# Side-chain changes in a minibinder against a Prunus protein

The starting design was a helical minibinder of 66 residues, modelled against a retrotransposon Copia-like N-terminal domain-containing protein from Prunus.

Target sequence: MGEKVESTTTVTNATTTIISESEANPNMKLCSVLLTGFNYIPWSRAVTLALGGKSKLEYINGKIPAPDDGDPKFEEWLSKDQLVMSWILNSMGPQVAKMFSYSDSSQNLWESLKEMYEQQDNAARIFELKREIAEA

Starting binder: SEAEIIYLMLLFAIKKGKSFDAIKDKLRELLRENPDVDRVDVRIVLDLLSENFTEEEMRELRDIVN

Backbone model:
Amino acid sequence: MGEKVESTTTVTNATTTIISESEANPNMKLCSVLLTGFNYIPWSRAVTLALGGKSKLEYINGKIPAPDDGDPKFEEWLSKDQLVMSWILNSMGPQVAKMFSYSDSSQNLWESLKEMYEQQDNAARIFELKREIAEA
Amino acid sequence: SEAEIIYLMLLFAIKKGKSFDAIKDKLRELLRENPDVDRVDVRIVLDLLSENFTEEEMRELRDIVN
Repeated sequence: MGEKVESTTTVTNATTTIISESEANPNMKLCSVLLTGFNYIPWSRAVTLALGGKSKLEYINGKIPAPDDGDPKFEEWLSKDQLVMSWILNSMGPQVAKMFSYSDSSQNLWESLKEMYEQQDNAARIFELKREIAEA
Repeated sequence: SEAEIIYLMLLFAIKKGKSFDAIKDKLRELLRENPDVDRVDVRIVLDLLSENFTEEEMRELRDIVN
């Protein structure tokens, strides 16, 4: 069975060994809209759905903690966690991504985002209201 | 937008406990990196963050935006 490299009209079997470029690509984005200052709610929902579709939700919800350093599965876990972390960072505006690029894990990255944005429920609305007043 | 980024980056510095001098330096850096940002929008951003600062600190931040 061959790897599928690009989309073609050639019918390949449904059981083919597949490494899609999006699944293996550390530069992939999970969301077409980048995280900025005021769009966390729709952004986080889109990223969560994308990770769910890739069976990677457990890297952000605490259900797959890091194995011990001596565990033979540690390197495999780390490789996958770093891939998920890169996808999340690539779904952020570059200045936002810089703020979170030193996170130890996808879970720590995700929790830090939630904490940062948790108290910002009204900031976007207040900003727009004040802009409208300034423009009048 | 650049103003949204400036808001988040200043908020991040505040939540990380950076000194006021460091927050001023960050604002200067963000304005240099975003020279076309609408200064009205940046002043609104400072207003959104005002509960984190004294009145004197707010005056200093607004002076930087001028």

The binder engaged through its first and third helices. On helix 1, L8, M9, L11 and F12 covered a largely hydrophobic target surface including V96, M99, M116 and Y117, while E4 and Y7 hydrogen-bonded to target T36 and Q120. On helix 3, D41, I44 and L48 gathered around target F127, and D41 formed a salt bridge with target R131.

Every structure described here, and every gain, loss or tie, was a computational estimate rather than a measurement. Each variant was made from, and compared with, the baseline, meaning the best design up to that point.

## 1. M9→P and K15→R

Together, M9→P and K15→R left predicted complex formation about the same. Proline retained methionine's contacts with target Q95 and M99. Arginine stayed against target M116 and added hydrogen bonds to the backbone of M116 and E118, without evident advantage. Neither change was kept.

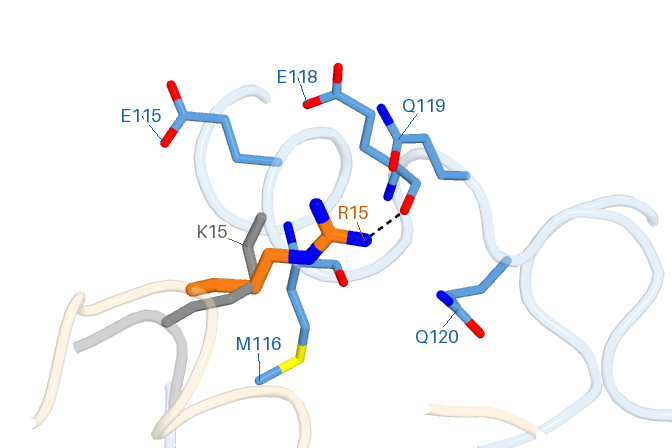
K15→R near target E115, M116 and E118, with the old side chain gray, the new one orange and target residues blue. Only one of the repeated predictions is pictured each time, with dashes for its possible hydrogen bonds; the text goes by what most predictions agree on, which may be fewer bonds.

## 2. M9→P

With M9→P alone in place, the binder roughly matched the baseline in predicted binding. The shorter proline only grazed target Q95 and M99, while binder E4 reached target G37 and K15 hydrogen-bonded to the backbone of target E118. Methionine's reach appeared dispensable, but the baseline stood.

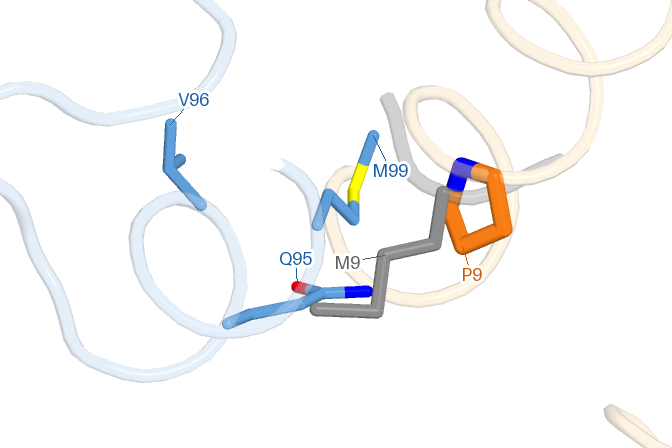
M9→P beside target Q95, V96 and M99.

## 3. L8→F, M9→P, F12→Y and L48→I

The combination of L8→F, M9→P, F12→Y and L48→I helped modelled binding greatly. Position 8 gave up target V96 and M99, kept M116 and Y117, and gained G37, F38 and Q120. Binder Y12 added target F100, P9 rested on M99, and I48 preserved leucine's contacts. Binder E4 also gained a hydrogen bond to the target F38 backbone.

The broad phenylalanine ring plausibly bridged the target's loop and helix better than leucine, although its contribution was not isolated. All four changes entered the baseline.

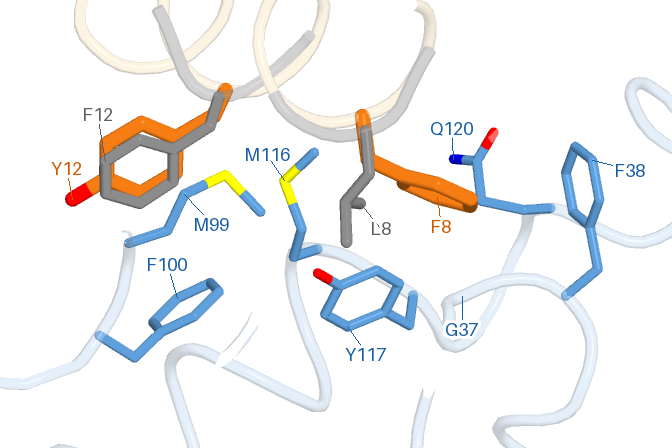
L8→F and F12→Y among target G37, F38, M99, F100, M116 and Y117.

## 4. E4→M, Y7→E, F8→L and I44→L

Against the baseline, E4→M, Y7→E, F8→L and I44→L were predicted to make a far poorer binder. No reliable arrangement of the complex emerged. Methionine lacked the carboxylate suited to hydrogen bonding with the target loop at T36 and F38, and both aromatic rings beside that loop were gone. Either loss might have mattered, as might the reshaping of position 44, and the set was discarded.

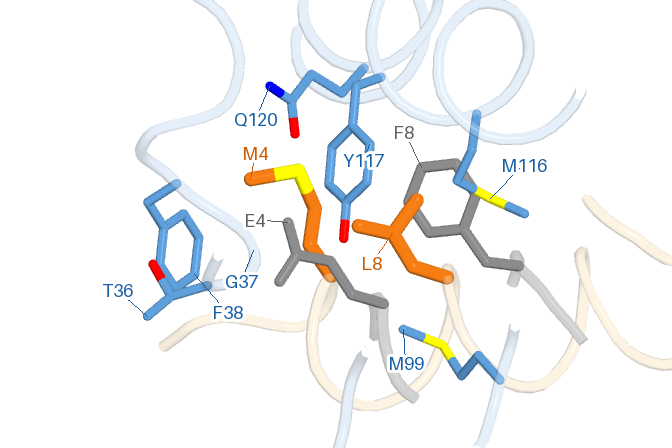
F8→L and E4→M near target T36, G37, F38, M116 and Y117.

## 5. I5→H and F8→H

According to the structural model, I5→H and F8→H sharply decreased binding. The binder could not be placed with confidence. I5 had only brushed target Q95, whereas F8 had been extensively engaged, so a smaller, more polar ring at position 8 was the likelier cause. The baseline was retained.

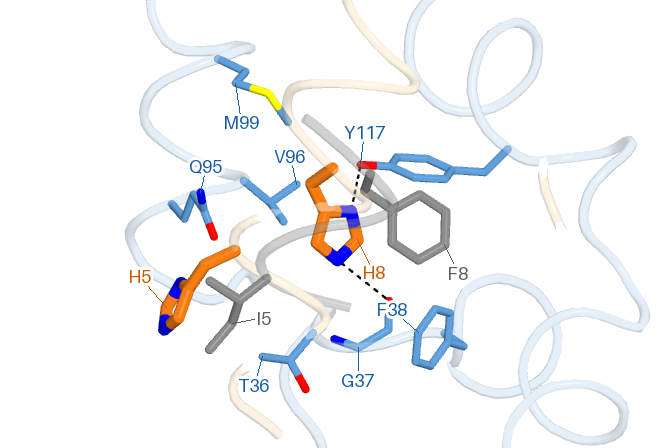
F8→H and I5→H near target G37, F38, Q95, V96 and Y117.

## 6. E4→L and L30→N

The variant carrying E4→L and L30→N showed much poorer predicted binding, with no dependable pose. Leucine could not reproduce glutamate's hydrogen bonds to the target loop. Binder L30, on helix 2, had no steady target contact, but a polar asparagine there might have unsettled the binder's own fold. Both changes were dropped.

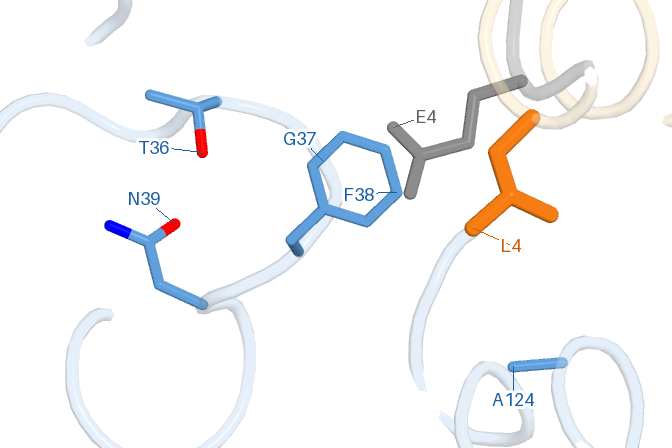
E4→L beside target T36, G37 and F38.

## 7. V45→F

V45→F likely favored complex formation, by a clear predicted margin. Valine on helix 3 had scarcely reached target F127, whereas phenylalanine lay against both F127 and F38, apparently filling the space between these aromatic residues. Binder I5 regained target Q95, while A3, E4 and Y7 each gave up some packing. This isolated change was carried forward.

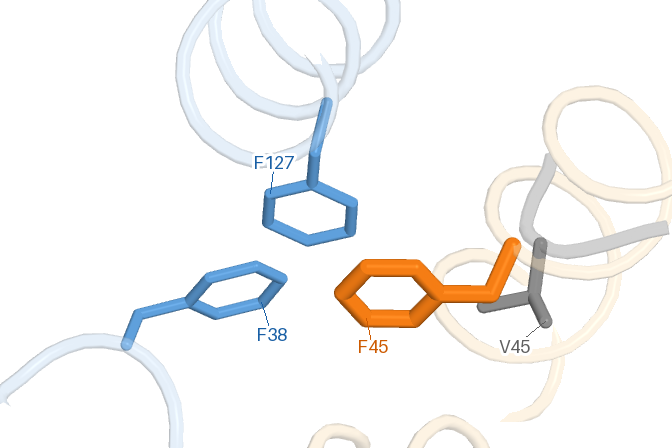
V45→F with target F38 and F127.

## 8. E60→Q

With E60→Q in place, the binder performed about as well as the baseline in the model. Neither residue at this helix 4 position contacted the target steadily, which probably explained why removing the charge mattered little. Glutamate was retained.

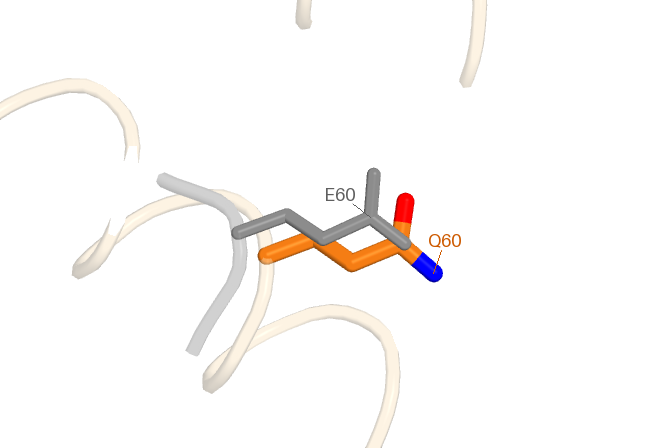
E60→Q, with no target residue close enough to be drawn.

## 9. V40→I and I44→M

V40→I with I44→M hurt predicted binding. Binder position 40 lost its faint contact with target A134, while M44 met the same target F127, K130 and R131 as isoleucine had. The contacts offered little explanation, though flexible methionine may have fitted less snugly. Neither change was adopted.

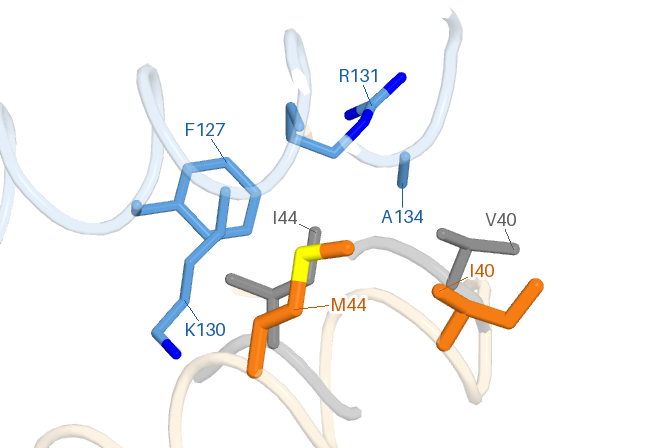
I44→M and V40→I near target F127, K130, R131 and A134.

## 10. L11→A and K15→R

Relative to the baseline, L11→A and K15→R were predicted to yield a better binder. Alanine relinquished leucine's contact with target M116. Arginine hydrogen-bonded to the backbone of target E115 and M116, which lysine had only skimmed, and lay against Q119. Elsewhere, binder I5 gained target V96 and M99 and E4 bonded to the G37 backbone, while Y7 lost its bond to Q120 and Y12 left M99 and F100.

Since K15→R had brought no gain in the first variant, the smaller residue at position 11, or the intervening changes, may have let helix 1 settle differently. Both changes joined the baseline.

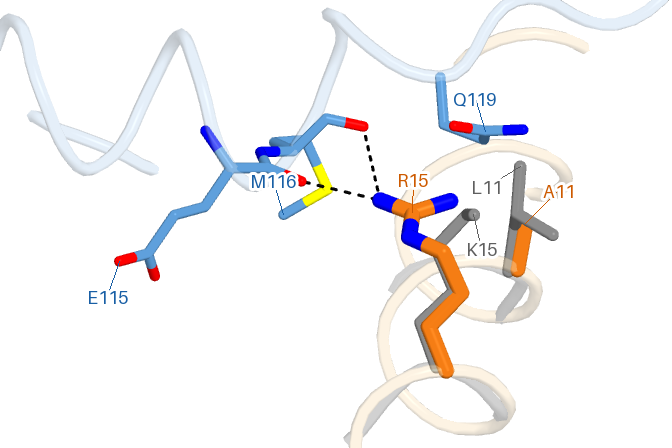
K15→R and L11→A near target E115, M116 and Q119, with the old binder laid onto the new pose.

## 11. R15→L and D41→E

In the structural model, R15→L and D41→E greatly decreased binding and left the binder's position uncertain. Leucine's side chain could not donate arginine's hydrogen bonds to the target backbone. Glutamate kept aspartate's charge, but its extra length may have suited the salt bridge with target R131 less well. The pair was rejected.

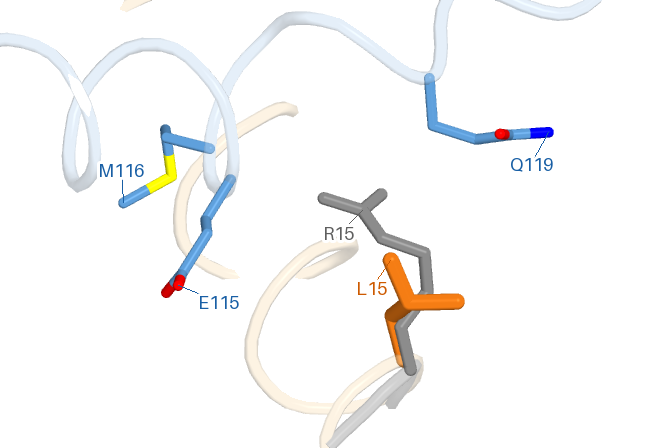
R15→L near target E115, M116 and Q119, with the variant laid onto the earlier pose.

## 12. I5→A, Y12→R, R15→K and I44→L

The I5→A, Y12→R, R15→K and I44→L variant showed far poorer computed binding and no trustworthy placement. The changes shortened the side chain facing target V96 and M99, replaced the tyrosine now hydrogen-bonded to target E115, and altered the residues meeting the target's M116 backbone and F127. Their effects could not be separated, and none was kept.

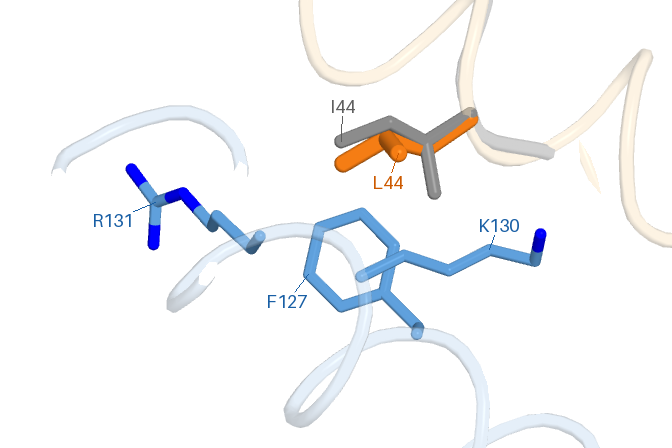
I44→L near target F127, K130 and R131, with the variant laid onto the earlier pose.

## 13. P9→L

P9→L likely disfavored complex formation, with a large predicted loss. Leucine kept target M99 but exchanged M116 for Q95. Meanwhile, binder E4 lost its hydrogen bonds to target T36 and G37, and S1 left target F127, suggesting that helix 1 had shifted. Because methionine and proline had been interchangeable earlier, the penalty may have reflected leucine's branched shape or the remodelled interface. Proline stayed.

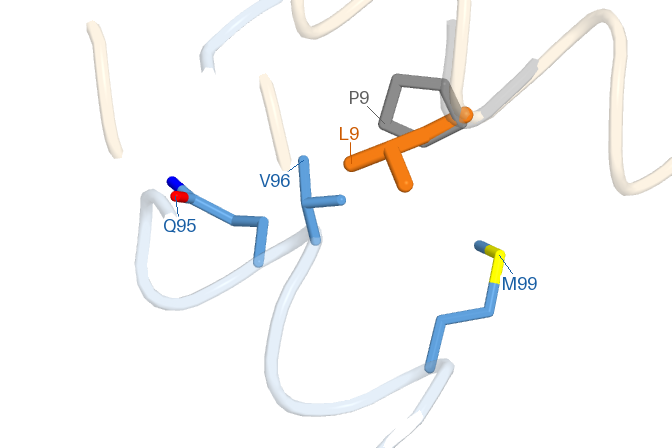
P9→L near target Q95, V96 and M99, with the old binder laid onto the new pose.

## 14. I5→W, F8→M, D38→Y and D47→Q

With I5→W, F8→M, D38→Y and D47→Q in place, the binder fell far below the baseline in predicted binding, and its pose was unresolved. Tryptophan may have crowded target V96 and M99, while methionine lacked phenylalanine's flat ring. The binder's two aspartates had been only marginally in touch with target R131 and K130. All four changes were set aside.

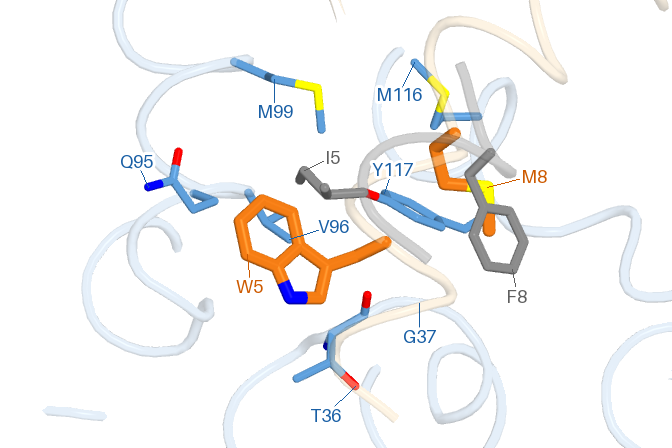
F8→M and I5→W near target G37, V96, M99 and Y117, with the variant laid onto the earlier pose.

## 15. A13→Y

A13→Y alone hurt modelled binding severely, and no convincing complex was obtained. Alanine had made no steady target contact, so lost contacts could not explain the result. The bulky tyrosine may instead have disturbed packing within the binder. Alanine was retained.

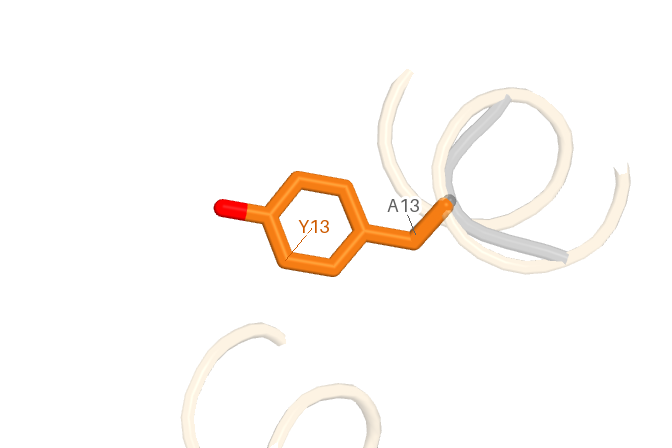
A13→Y, with the variant laid onto the earlier pose and no target residue close enough to be drawn.

## 16. R62→E

Against the baseline, R62→E was predicted to leave binding essentially unchanged. This helix 4 position stayed clear of the target with either charge. A salt bridge appeared between binder D47 and target K130 without evident benefit, and the change was not adopted.

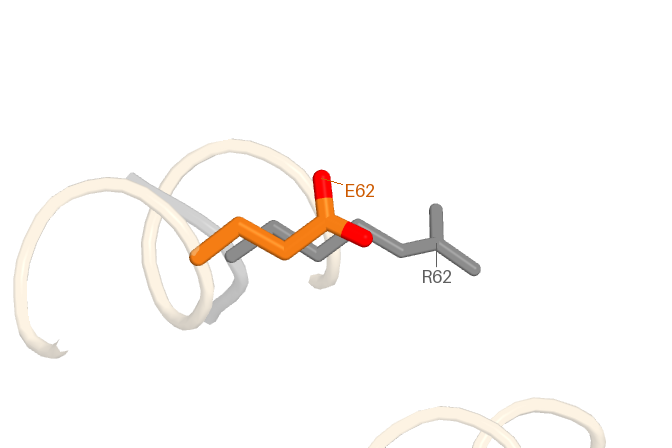
R62→E, with no target residue near enough to be shown.

## 17. F8→K and R15→L

According to the model, F8→K and R15→L reduced binding drastically, leaving no well-defined pose. Lysine would have brought a charge into the largely nonpolar site by target F38, M116 and Y117, while leucine again removed arginine's hydrogen-bond donors. Either could have been responsible, and the baseline stood.

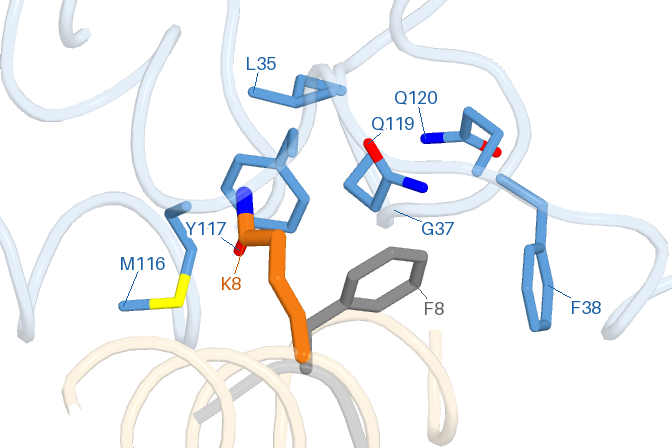
F8→K near target G37, F38, M116 and Y117, with the variant laid onto the earlier pose.

## The final design and the target's preferences

The best design was variant 10, which carried L8→F, M9→P, L11→A, F12→Y, K15→R, V45→F and L48→I. Its interface was modelled with confidence, and it was predicted to bind far better than the start.

Final binder: SEAEIIYFPLAYAIRKGKSFDAIKDKLRELLRENPDVDRVDVRIFLDILSENFTEEEMRELRDIVN

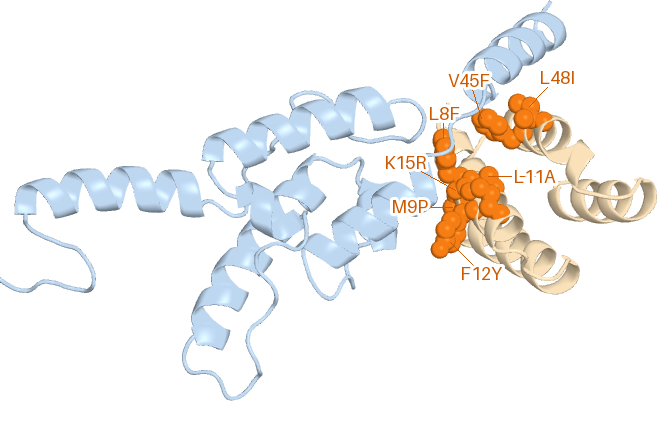
The final complex, with the target pale blue, the binder pale orange and side chains differing from the start as orange spheres.

The predictions favored phenylalanine at binder position 8, spanning the target's G37–F38 loop, M116 and Y117, and at position 45, between target F38 and F127. Only the latter was tested alone. Around these rings, the favored design placed nonpolar I5 and P9 by target M99, Y7 by F38, and I44 and I48 by F127, with a small alanine at position 11. Its polar anchors were E4 at the target loop, Y12 at E115, R15 at the E115–M116 backbone and D41 at R131.

The predictions argued most directly against leucine at binder position 9 and tyrosine at position 13. Variants replacing E4, F8 or R15 also fared badly, although always with accompanying changes. Altering charge at positions 60 and 62, away from the interface, offered no predicted advantage.